# A minibinder for a YokE-like PH domain protein

An arginine projects from a helix of the target, a YokE-like PH domain-containing protein from Steroidobacteraceae. Set in a site rich in aromatic rings, it offers a binder both a charged tip to pair with and a hydrocarbon stem to lie against.

Target sequence: MSDWPHSVIQAAVLQYIRSHLKQSDWSFTQLGVVHDALARVIQLNPGELCVVSCFIDGQRWYVMTTTRVFGIYRGTRFEFSPLHVRKCIWGDFKQEGRVQIEVAEVQLIGGDKVTLAYEAGFASIAPIYYERFWHTRYPTLPRD

Starting binder, 63 residues: MTFEEFYKKIVSKIENDDSYKFKDLQKDLDKLQELARSSGEISPEEFMKISASLIYLYFEADN

Folding the sequences together gives this model.
């Protein structure tokens, strides 16, 4: 239930992510585009825009868009709306020096859980701020 | 407790409490957001900037 056009949502989330960037030495994560490794096999819906994508390998990737999050973790495909996320457990994303890849548990409204892998260190700002944008933006909007 | 008082407590926890984890910050941000809403003095957009700054502070902390 977005009140804004997809391009406005994309720009708002990217501005949020980019306002805190300190370095750009990211290995697996791309902003504003479907990752090059996925571009030929992933098709977005009409008007849907990518905000964050991450490709670690064929068994661990995600795409976060203006309407959904989808990907694969160790053979399990997932797809969900960011509006349906109750909370996300990110692990210890600050251990950049020893661990390039962390695993998050996404807990959905209704009790379902999704596991996804993401790039640790500074790159973790992208998926963390994406989730936080949706969580902050929609709980603060009156439903009435 | 006021928004400003709780905000300062969160900053102190981020900077000084080695046992304060990101999951704890997530819970505190939800509570802080409710204080912002109930006060009426902090817009949703302003709160988004505040929450981003606190998350970034956590990322930069040596904890």
């Amino acid at each position: 239930m977005s009140d804004w056009p997809h391009s406005v949502i994309q720009a708002a989330v990217l501005q949020y992510i980019r306002s805190h960037l300190k370095q750009s030495d990211w290995s697996f994560t791309q902003l504003g585009v479907v990752h090059d490794a996925l571009a030929r096999v992933i098709q977005l819906n009409p008007g849907e825009l990518c905000v964050v994508s991450c490709f670690i390998d064929g068994q661990r990737w995600y795409v976060m868009t203006t309407t959904r999050v989808f990907g694969i973790y160790r053979g399990t495909r997932f797809e969900f709306s960011p509006l349906h996320v109750r909370k996300c457990i990110w692990g210890d994303f600050k251990q950049e020096g020893r661990v390039q890849i962390e695993v998050a548990e996404v807990q959905l409204i209704g009790g379902d859980k999704v596991t996804l892998a993401y790039e640790a260190g500074f790159a973790s700002i992208a998926p963390i701020y994406y989730e936080r944008f949706w969580h902050t933006r929609y709980p603060t909007l009156p439903r009435d | 407790m006021t928004f400003e008082e709780f905000y300062k407590k969160i900053v102190s926890k981020i900077e000084n409490d080695d046992s304060y984890k990101f999951k704890d910050l997530q819970k505190d941000l939800d509570k802080l957001q409710e204080l912002a809403r109930s006060s009426g003095e902090i817009s949703p957009e302003e709160f988004m900037k505040i929450s981003a700054s606190l998350i970034y502070l956590y990322f930069e902390a040596d904890n």

All structures and binding changes described here are computed predictions, not experimental observations.

In the starting design, binder helix 2 pairs Asp30 with that arginine, target Arg132, and sets Phe22 against target Trp90, Phe93 and Ile128. Binder helix 3 runs from the neighbourhood of target Thr136, past Tyr16 and Tyr129, to the loop bearing Phe93 and Lys94. Each round makes substitutions in the current lead, the best binder so far.

## Round 1: glutamine 33 to asparagine, tyrosine 56 to methionine

This pair is likely a wash for predicted binding. The shorter Asn33 still hydrogen-bonds to the backbone of target Thr136, and Met56 lies against target His20 and Ile125 as the tyrosine does. Each replacement seems able to do its predecessor's job. The starting design remains the lead.

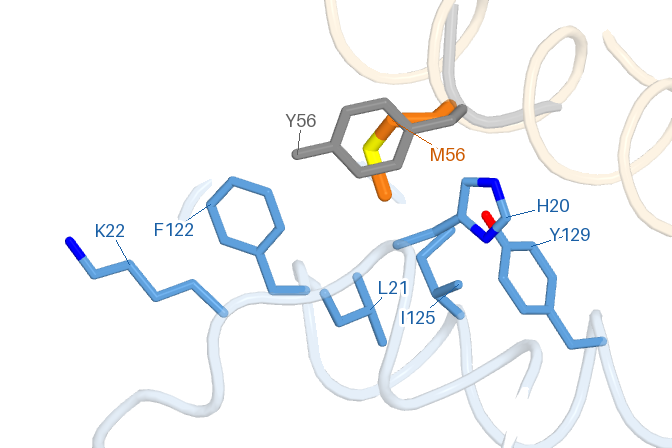
Binder tyrosine 56 (gray) to methionine (orange), with target residues including His20, Lys22 and Ile125 in blue. Only one of the repeated predictions is pictured each time, with dashes for its possible hydrogen bonds; a bond that most other predictions lack is treated as absent in the text.

## Round 2: alanine 52 to glycine

With glycine in place of alanine 52, modelled binding appears unaffected. This helix 3 position gives up its packing against target Tyr16 and Tyr129, but its backbone keeps a hydrogen bond to Tyr129 and adds one to Tyr16, which may compensate. The lead keeps alanine.

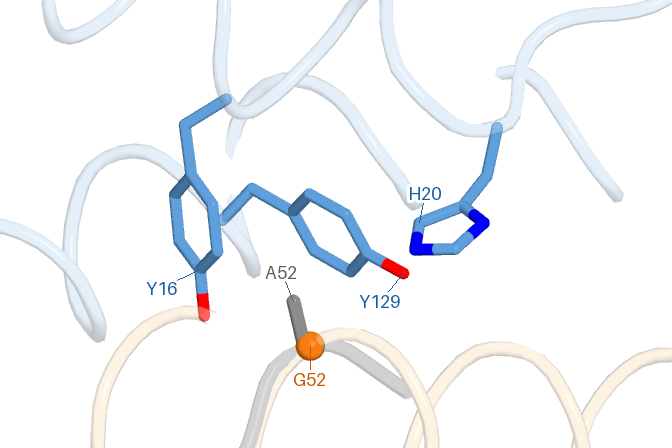
Binder alanine 52 to glycine, beside target Tyr16, His20 and Tyr129.

## Round 3: leucine 29 to glutamine, serine 53 to leucine

The short version for this pair: worse predicted binding. Gln29 still rests on target Arg132, while Leu53, like the serine, only grazes the target. Binder Gln33 and Ser51 gain hydrogen bonds to Arg132, but binder Tyr56 loses its contact with target Ile125. A polar amide may suit the arginine's stem less well than leucine, although neither substitution is tested alone. Both are dropped.

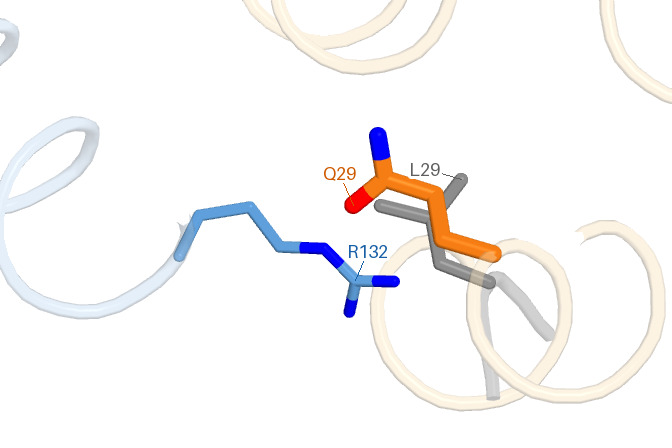
Binder leucine 29 to glutamine, beside target Arg132.

## Round 4: aspartate 30 to glutamate

Glutamate 30 versus the current lead: a large predicted advantage to the lead. Asp30 forms a salt bridge with target Arg132 and a hydrogen bond with target His135, whereas the variant cannot be placed reliably on the target. Glutamate keeps the charge and adds one methylene, which suggests that reach and geometry matter here. Aspartate stays.

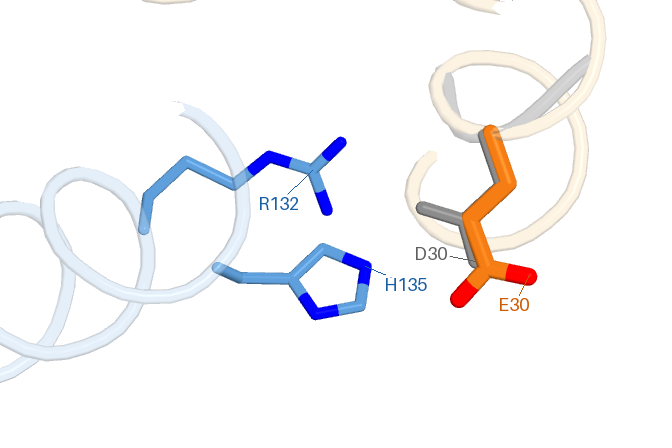
Binder aspartate 30 to glutamate, overlaid on the earlier design's pose, with target Arg132 and His135.

## Round 5: phenylalanine 22 to valine, tyrosine 56 to asparagine

Together these are predicted to be a major setback. In the lead, Phe22 covers target Trp90, Phe93 and Ile128, and Tyr56 covers target His20 and Ile125. The variant yields no trustworthy complex. Removing two large rings plausibly costs too much buried surface, but their shares cannot be separated. Neither substitution is kept.

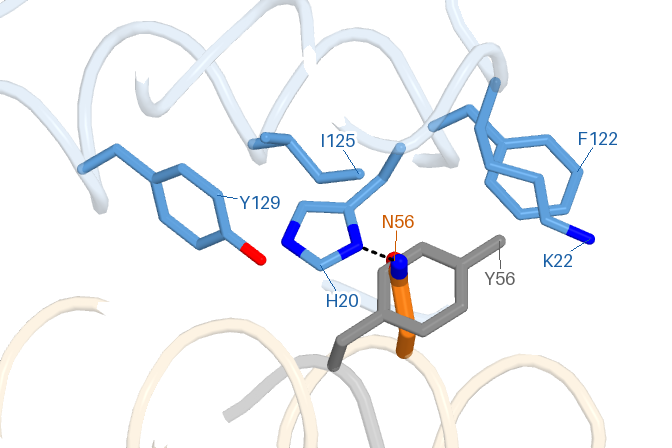
Binder tyrosine 56 to asparagine, near target His20, Phe122 and Ile125.

## Round 6: leucine 29 to phenylalanine, aspartate 30 to serine

In the presence of this pair, computed binding appears greatly diminished. Both original residues engage target Arg132, one by packing and one by charge. Serine cannot form the salt bridge, and phenylalanine may crowd the arginine, though the variant's placement is too uncertain to confirm either explanation. The lead is unchanged.

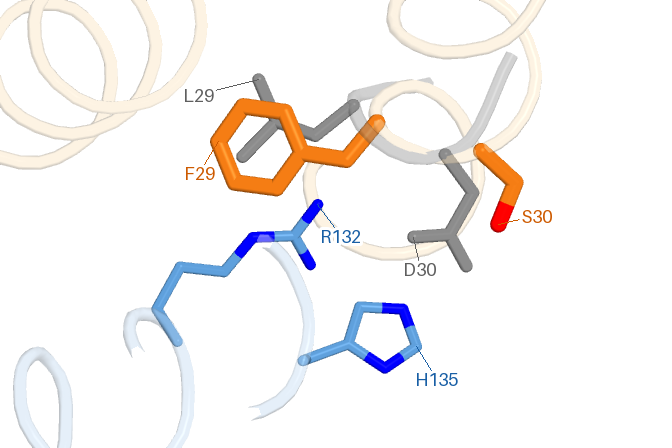
Binder leucine 29 to phenylalanine and aspartate 30 to serine, overlaid on the earlier design's pose, with target Arg132 and His135.

## Round 7: proline 44 to phenylalanine

In short, phenylalanine 44 gives better predicted binding. The proline, early in helix 3, touches only target Thr140. The phenylalanine instead reaches target Trp4, Phe133, Thr136 and Arg137. Its broad ring probably buries a partly aromatic patch that the compact proline leaves uncovered. This variant becomes the current lead.

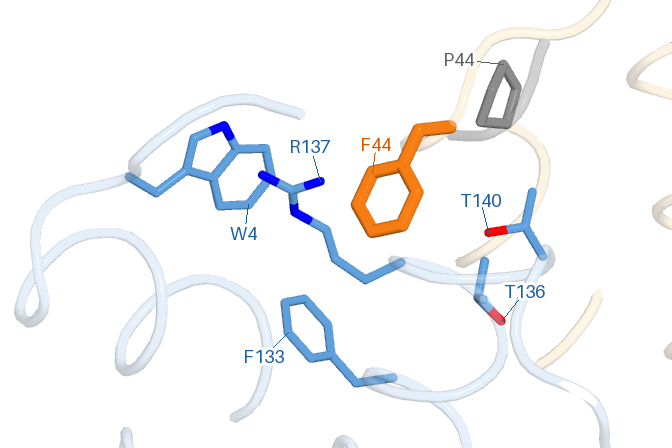
Binder proline 44 to phenylalanine, among target Trp4, Phe133, Thr136, Arg137 and Thr140.

## Round 8: lysine 23 to glutamate, alanine 52 to glycine

Against the current lead, the predicted advantage goes to the variant. Lys23 has no consistent partner, and Glu23 merely brushes target Ile89. Gly52 keeps the backbone hydrogen bond to target Tyr129 without alanine's packing, and binder Ser51 gains a bond to target Tyr16, while binder Gln26 and Arg37 lose contacts. These shifts do not clearly explain the gain, particularly as glycine alone is neutral in round 2. Both substitutions carry forward.

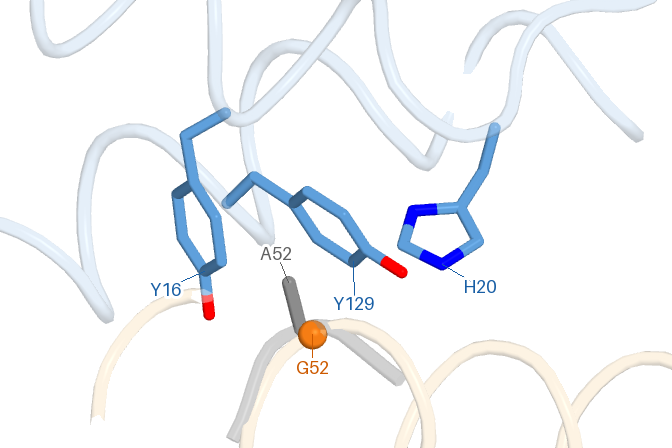
Binder alanine 52 to glycine, with target Tyr16, His20 and Tyr129.

## Round 9: phenylalanine 59 to tyrosine

Tyrosine 59 is expected to make little difference. Either ring lies against target Phe93, Lys94, Gly121 and Phe122, and the tyrosine adds a hydrogen bond to the Phe122 backbone. That bond may only repay the cost of taking the hydroxyl out of water. Phenylalanine stays.

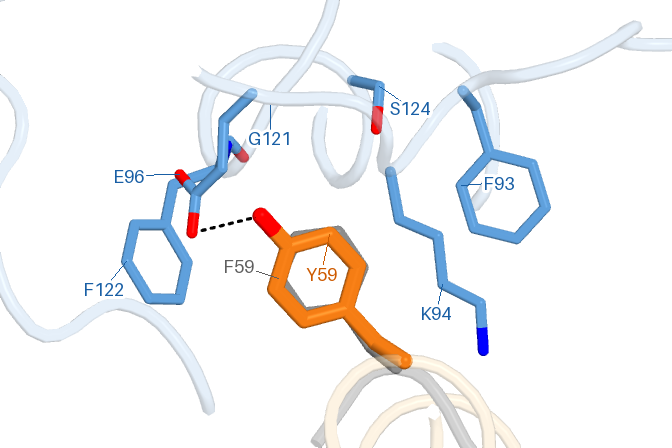
Binder phenylalanine 59 to tyrosine, among target Phe93, Lys94, Gly121 and Phe122.

## Round 10: glutamine 26 to valine, phenylalanine 59 to tryptophan

With these two substitutions, modelled binding appears diminished. Val26, like the glutamine, only skims target Arg132, and Trp59 keeps the phenylalanine's partners. Elsewhere, binder Leu29 slips off Arg132 and binder Ser51 loses its bond to target Tyr16. Either substitution could be shifting how the helices sit, and both are set aside.

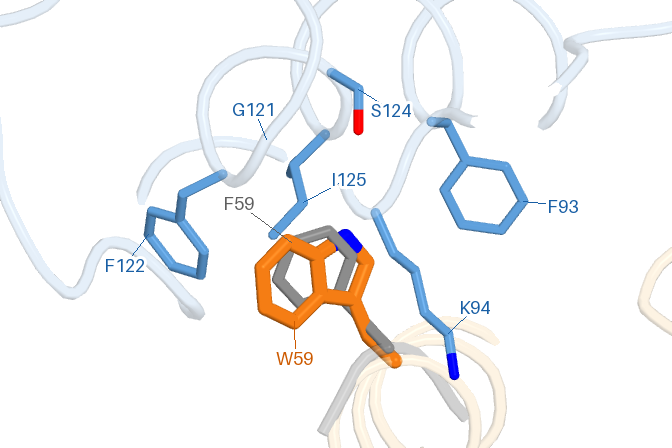
Binder phenylalanine 59 to tryptophan, among target Phe93, Lys94, Gly121 and Phe122.

## Round 11: glutamine 26 to aspartate, isoleucine 55 to glutamate

The verdict on this pair: far worse predicted binding. Both acids form salt bridges with target Arg132, and Asp26 also pairs with target Arg143. However, Asp26 brings a formerly peripheral position close to the like charge of target Glu131, and Glu55 puts a carboxylate where isoleucine packs against target Tyr129 and Arg132. Glu55 also bonds to target Tyr16, while binder Ser51 ceases to. Repulsion and charge burial may outweigh the new salt bridges. The lead stands.

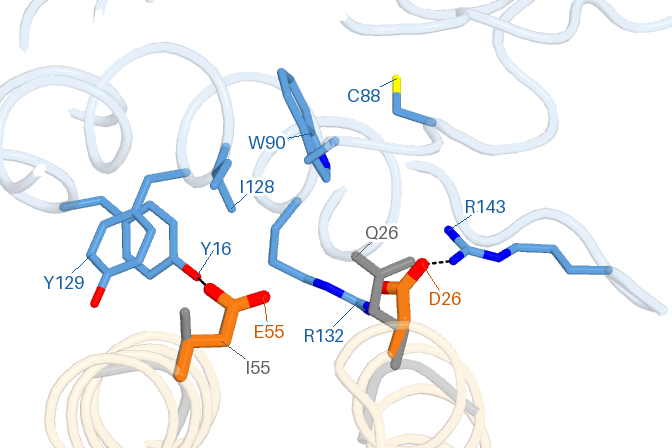
Binder glutamine 26 to aspartate and isoleucine 55 to glutamate, with target Tyr16, Tyr129, Arg132 and Arg143.

## Round 12: tyrosine 56 to glutamine, asparagine 63 to lysine

This variant versus the current lead: computed binding favors the lead. Tyr56 spans target His20, Phe122 and Ile125, of which Gln56 retains only His20. At the binder's terminus, Lys63 forfeits the asparagine's hydrogen bond to target Lys94. A new salt bridge between binder Glu60 and target Lys22 apparently fails to offset these losses, and neither substitution is retained.

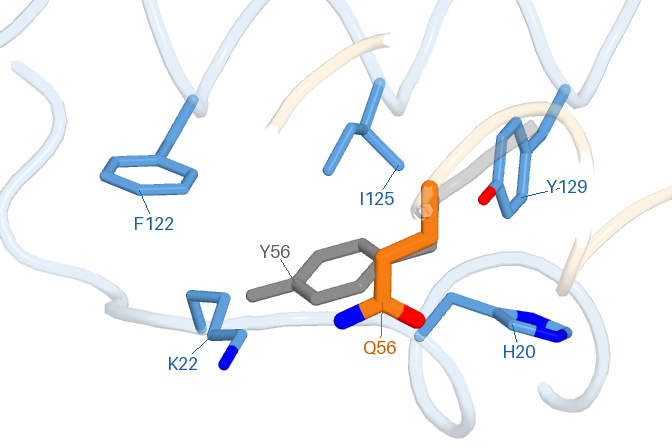
Binder tyrosine 56 to glutamine, near target His20, Lys22, Phe122 and Ile125.

## Round 13: leucine 29 to glutamine, tyrosine 58 to methionine

This combination is likely a severe setback for predicted binding. Gln29 keeps little of the leucine's contact with target Arg132. Met58 preserves a backbone hydrogen bond to target Lys94 but loses the ring's packing against target Phe93 and Lys94. Thinner packing on both helices is a plausible cause. The lead keeps leucine and tyrosine.

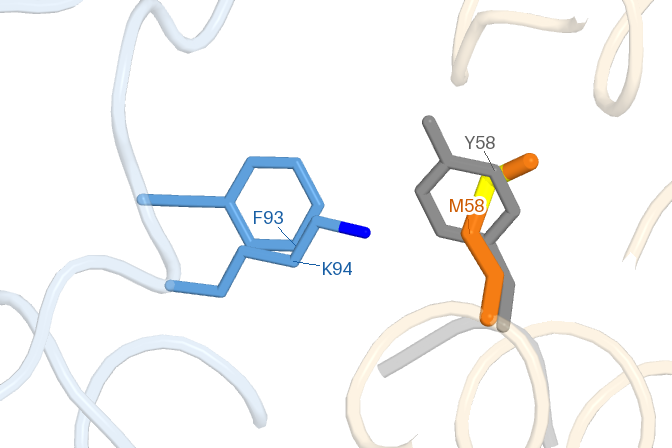
Binder tyrosine 58 to methionine, beside target Phe93 and Lys94.

## Round 14: phenylalanine 59 to threonine

In the presence of threonine 59, predicted binding appears sharply diminished. The phenylalanine nestles among target Phe93, Lys94, Gly121 and Phe122, a surface the small threonine scarcely reaches. Since tyrosine is tolerated here, the position seems to need a ring's breadth to fill the space between these residues. The substitution is discarded.

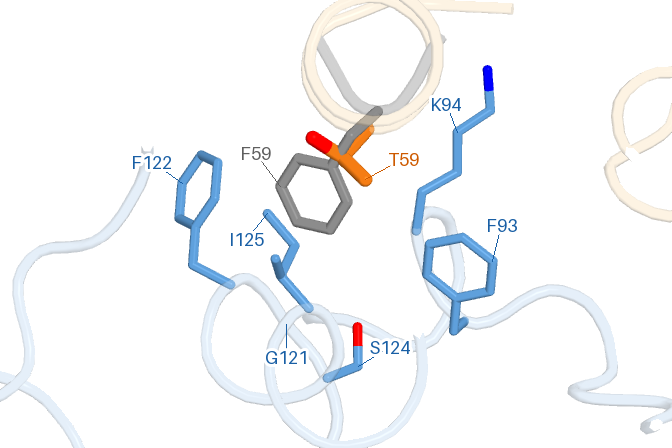
Binder phenylalanine 59 to threonine, among target Phe93, Lys94, Gly121 and Phe122.

## Round 15: methionine 48 to leucine, lysine 49 to glutamine

The short version for these neighbours: better predicted binding. Leu48 meets target Tyr16, Phe133 and Thr136 just as methionine does, perhaps with less flexibility to lose on binding. Lys49 has no lasting contact, whereas Gln49 makes a backbone hydrogen bond to target His20. Either substitution could account for the gain, and both enter the current lead.

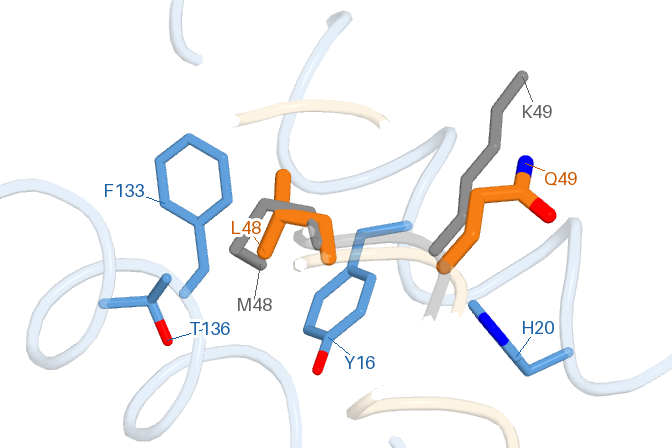
Binder methionine 48 to leucine and lysine 49 to glutamine, with target Tyr16, His20, Phe133 and Thr136.

## Round 16: leucine 48 to proline, tyrosine 58 to isoleucine

Between this variant and the current lead, the predicted advantage lies heavily with the lead. Leu48 contacts target Tyr16, Phe133 and Thr136, and Tyr58 contacts target Phe93 and Lys94, but no dependable arrangement emerges for their replacements. Proline lacks a backbone amide hydrogen and may distort helix 3, while isoleucine offers no flat ring. Both are rejected.

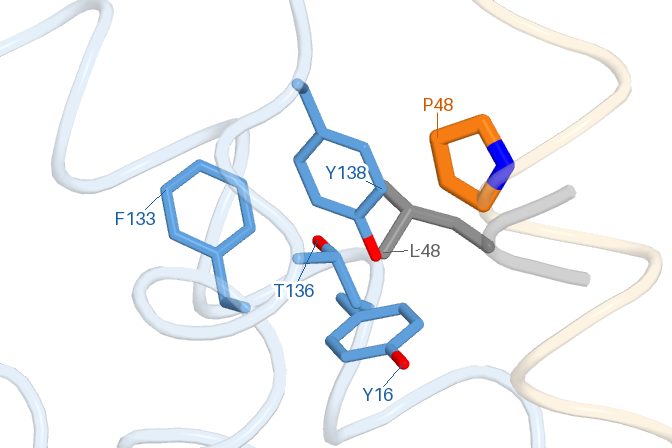
Binder leucine 48 to proline, near target Tyr16, Phe133 and Thr136.

## Round 17: serine 53 to aspartate, tyrosine 56 to methionine

This pair is predicted to be an improvement. Asp53 keeps the serine's backbone hydrogen bond to target His20 and adds one from its side chain. Met56 keeps the tyrosine's contacts with target Ile125 and Tyr129, exchanging Phe122 for His20 and Lys22. Binder Glu60 also gains a salt bridge to Lys22. The pair may work by engaging this polar patch more fully, and both substitutions are kept.

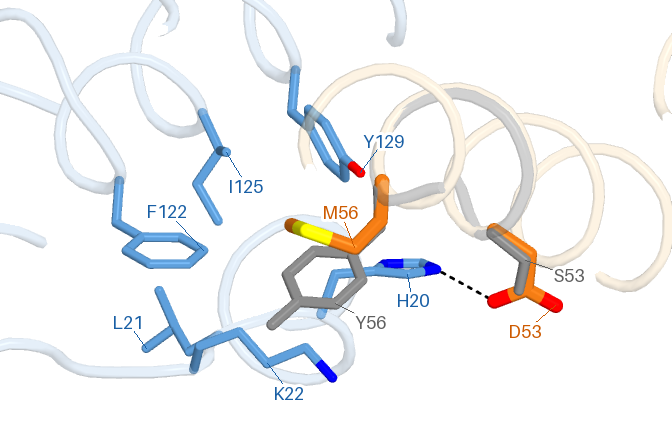
Binder serine 53 to aspartate and tyrosine 56 to methionine, with target His20, Lys22, Ile125 and Tyr129.

## The resulting design

The best design overall: MTFEEFYKKIVSKIENDDSYKFEDLQKDLDKLQELARSSGEISFEEFLQISGDLIMLYFEADN

It carries lysine 23 to glutamate, proline 44 to phenylalanine, methionine 48 to leucine, lysine 49 to glutamine, alanine 52 to glycine, serine 53 to aspartate and tyrosine 56 to methionine. Its predicted binding is far better than that of the starting design, and its interface is modelled with confidence.

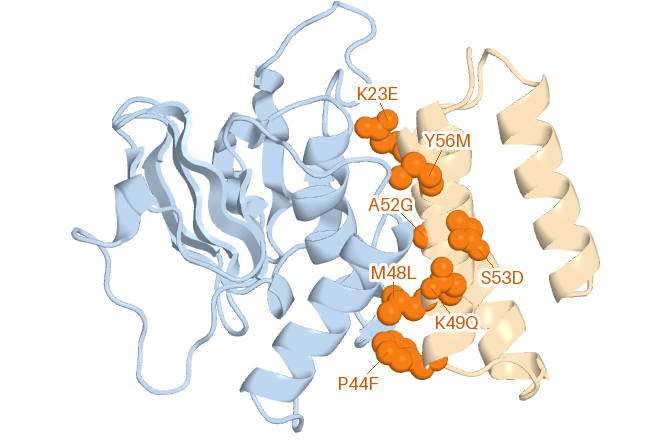
The final complex, with the target pale blue, the binder pale orange and side chains that differ from the start as orange spheres.

## What this target wants from a binder

Around target Arg132, the predictions favor a short acid at binder position 30, supported by nonpolar Leu29 and Ile55. They also favor aromatic rings toward both ends of helix 3: phenylalanine at 44 against target Trp4 and Phe133, and phenylalanine or tyrosine at 59 against target Phe93 and Phe122. Single substitutions support the choices at 30, 44 and 59. The case for binder Leu29 and Ile55, and for the rings of Phe22 and Tyr58, rests on paired changes.

Between the ends of helix 3, the favored binder has leucine at 48, a small residue at 52, hydrogen-bonding side chains at 49 and 53 facing target His20, and methionine or tyrosine at 56 reaching target Ile125.

The predictions argue against lengthening the binder's acid at 30 or shrinking its ring at 59. Less directly, they disfavor amides at 29 or 56, proline at 48, and acids added together at 26 and 55. Extra polar contacts seem worthwhile only when the nonpolar character of the packed core is preserved.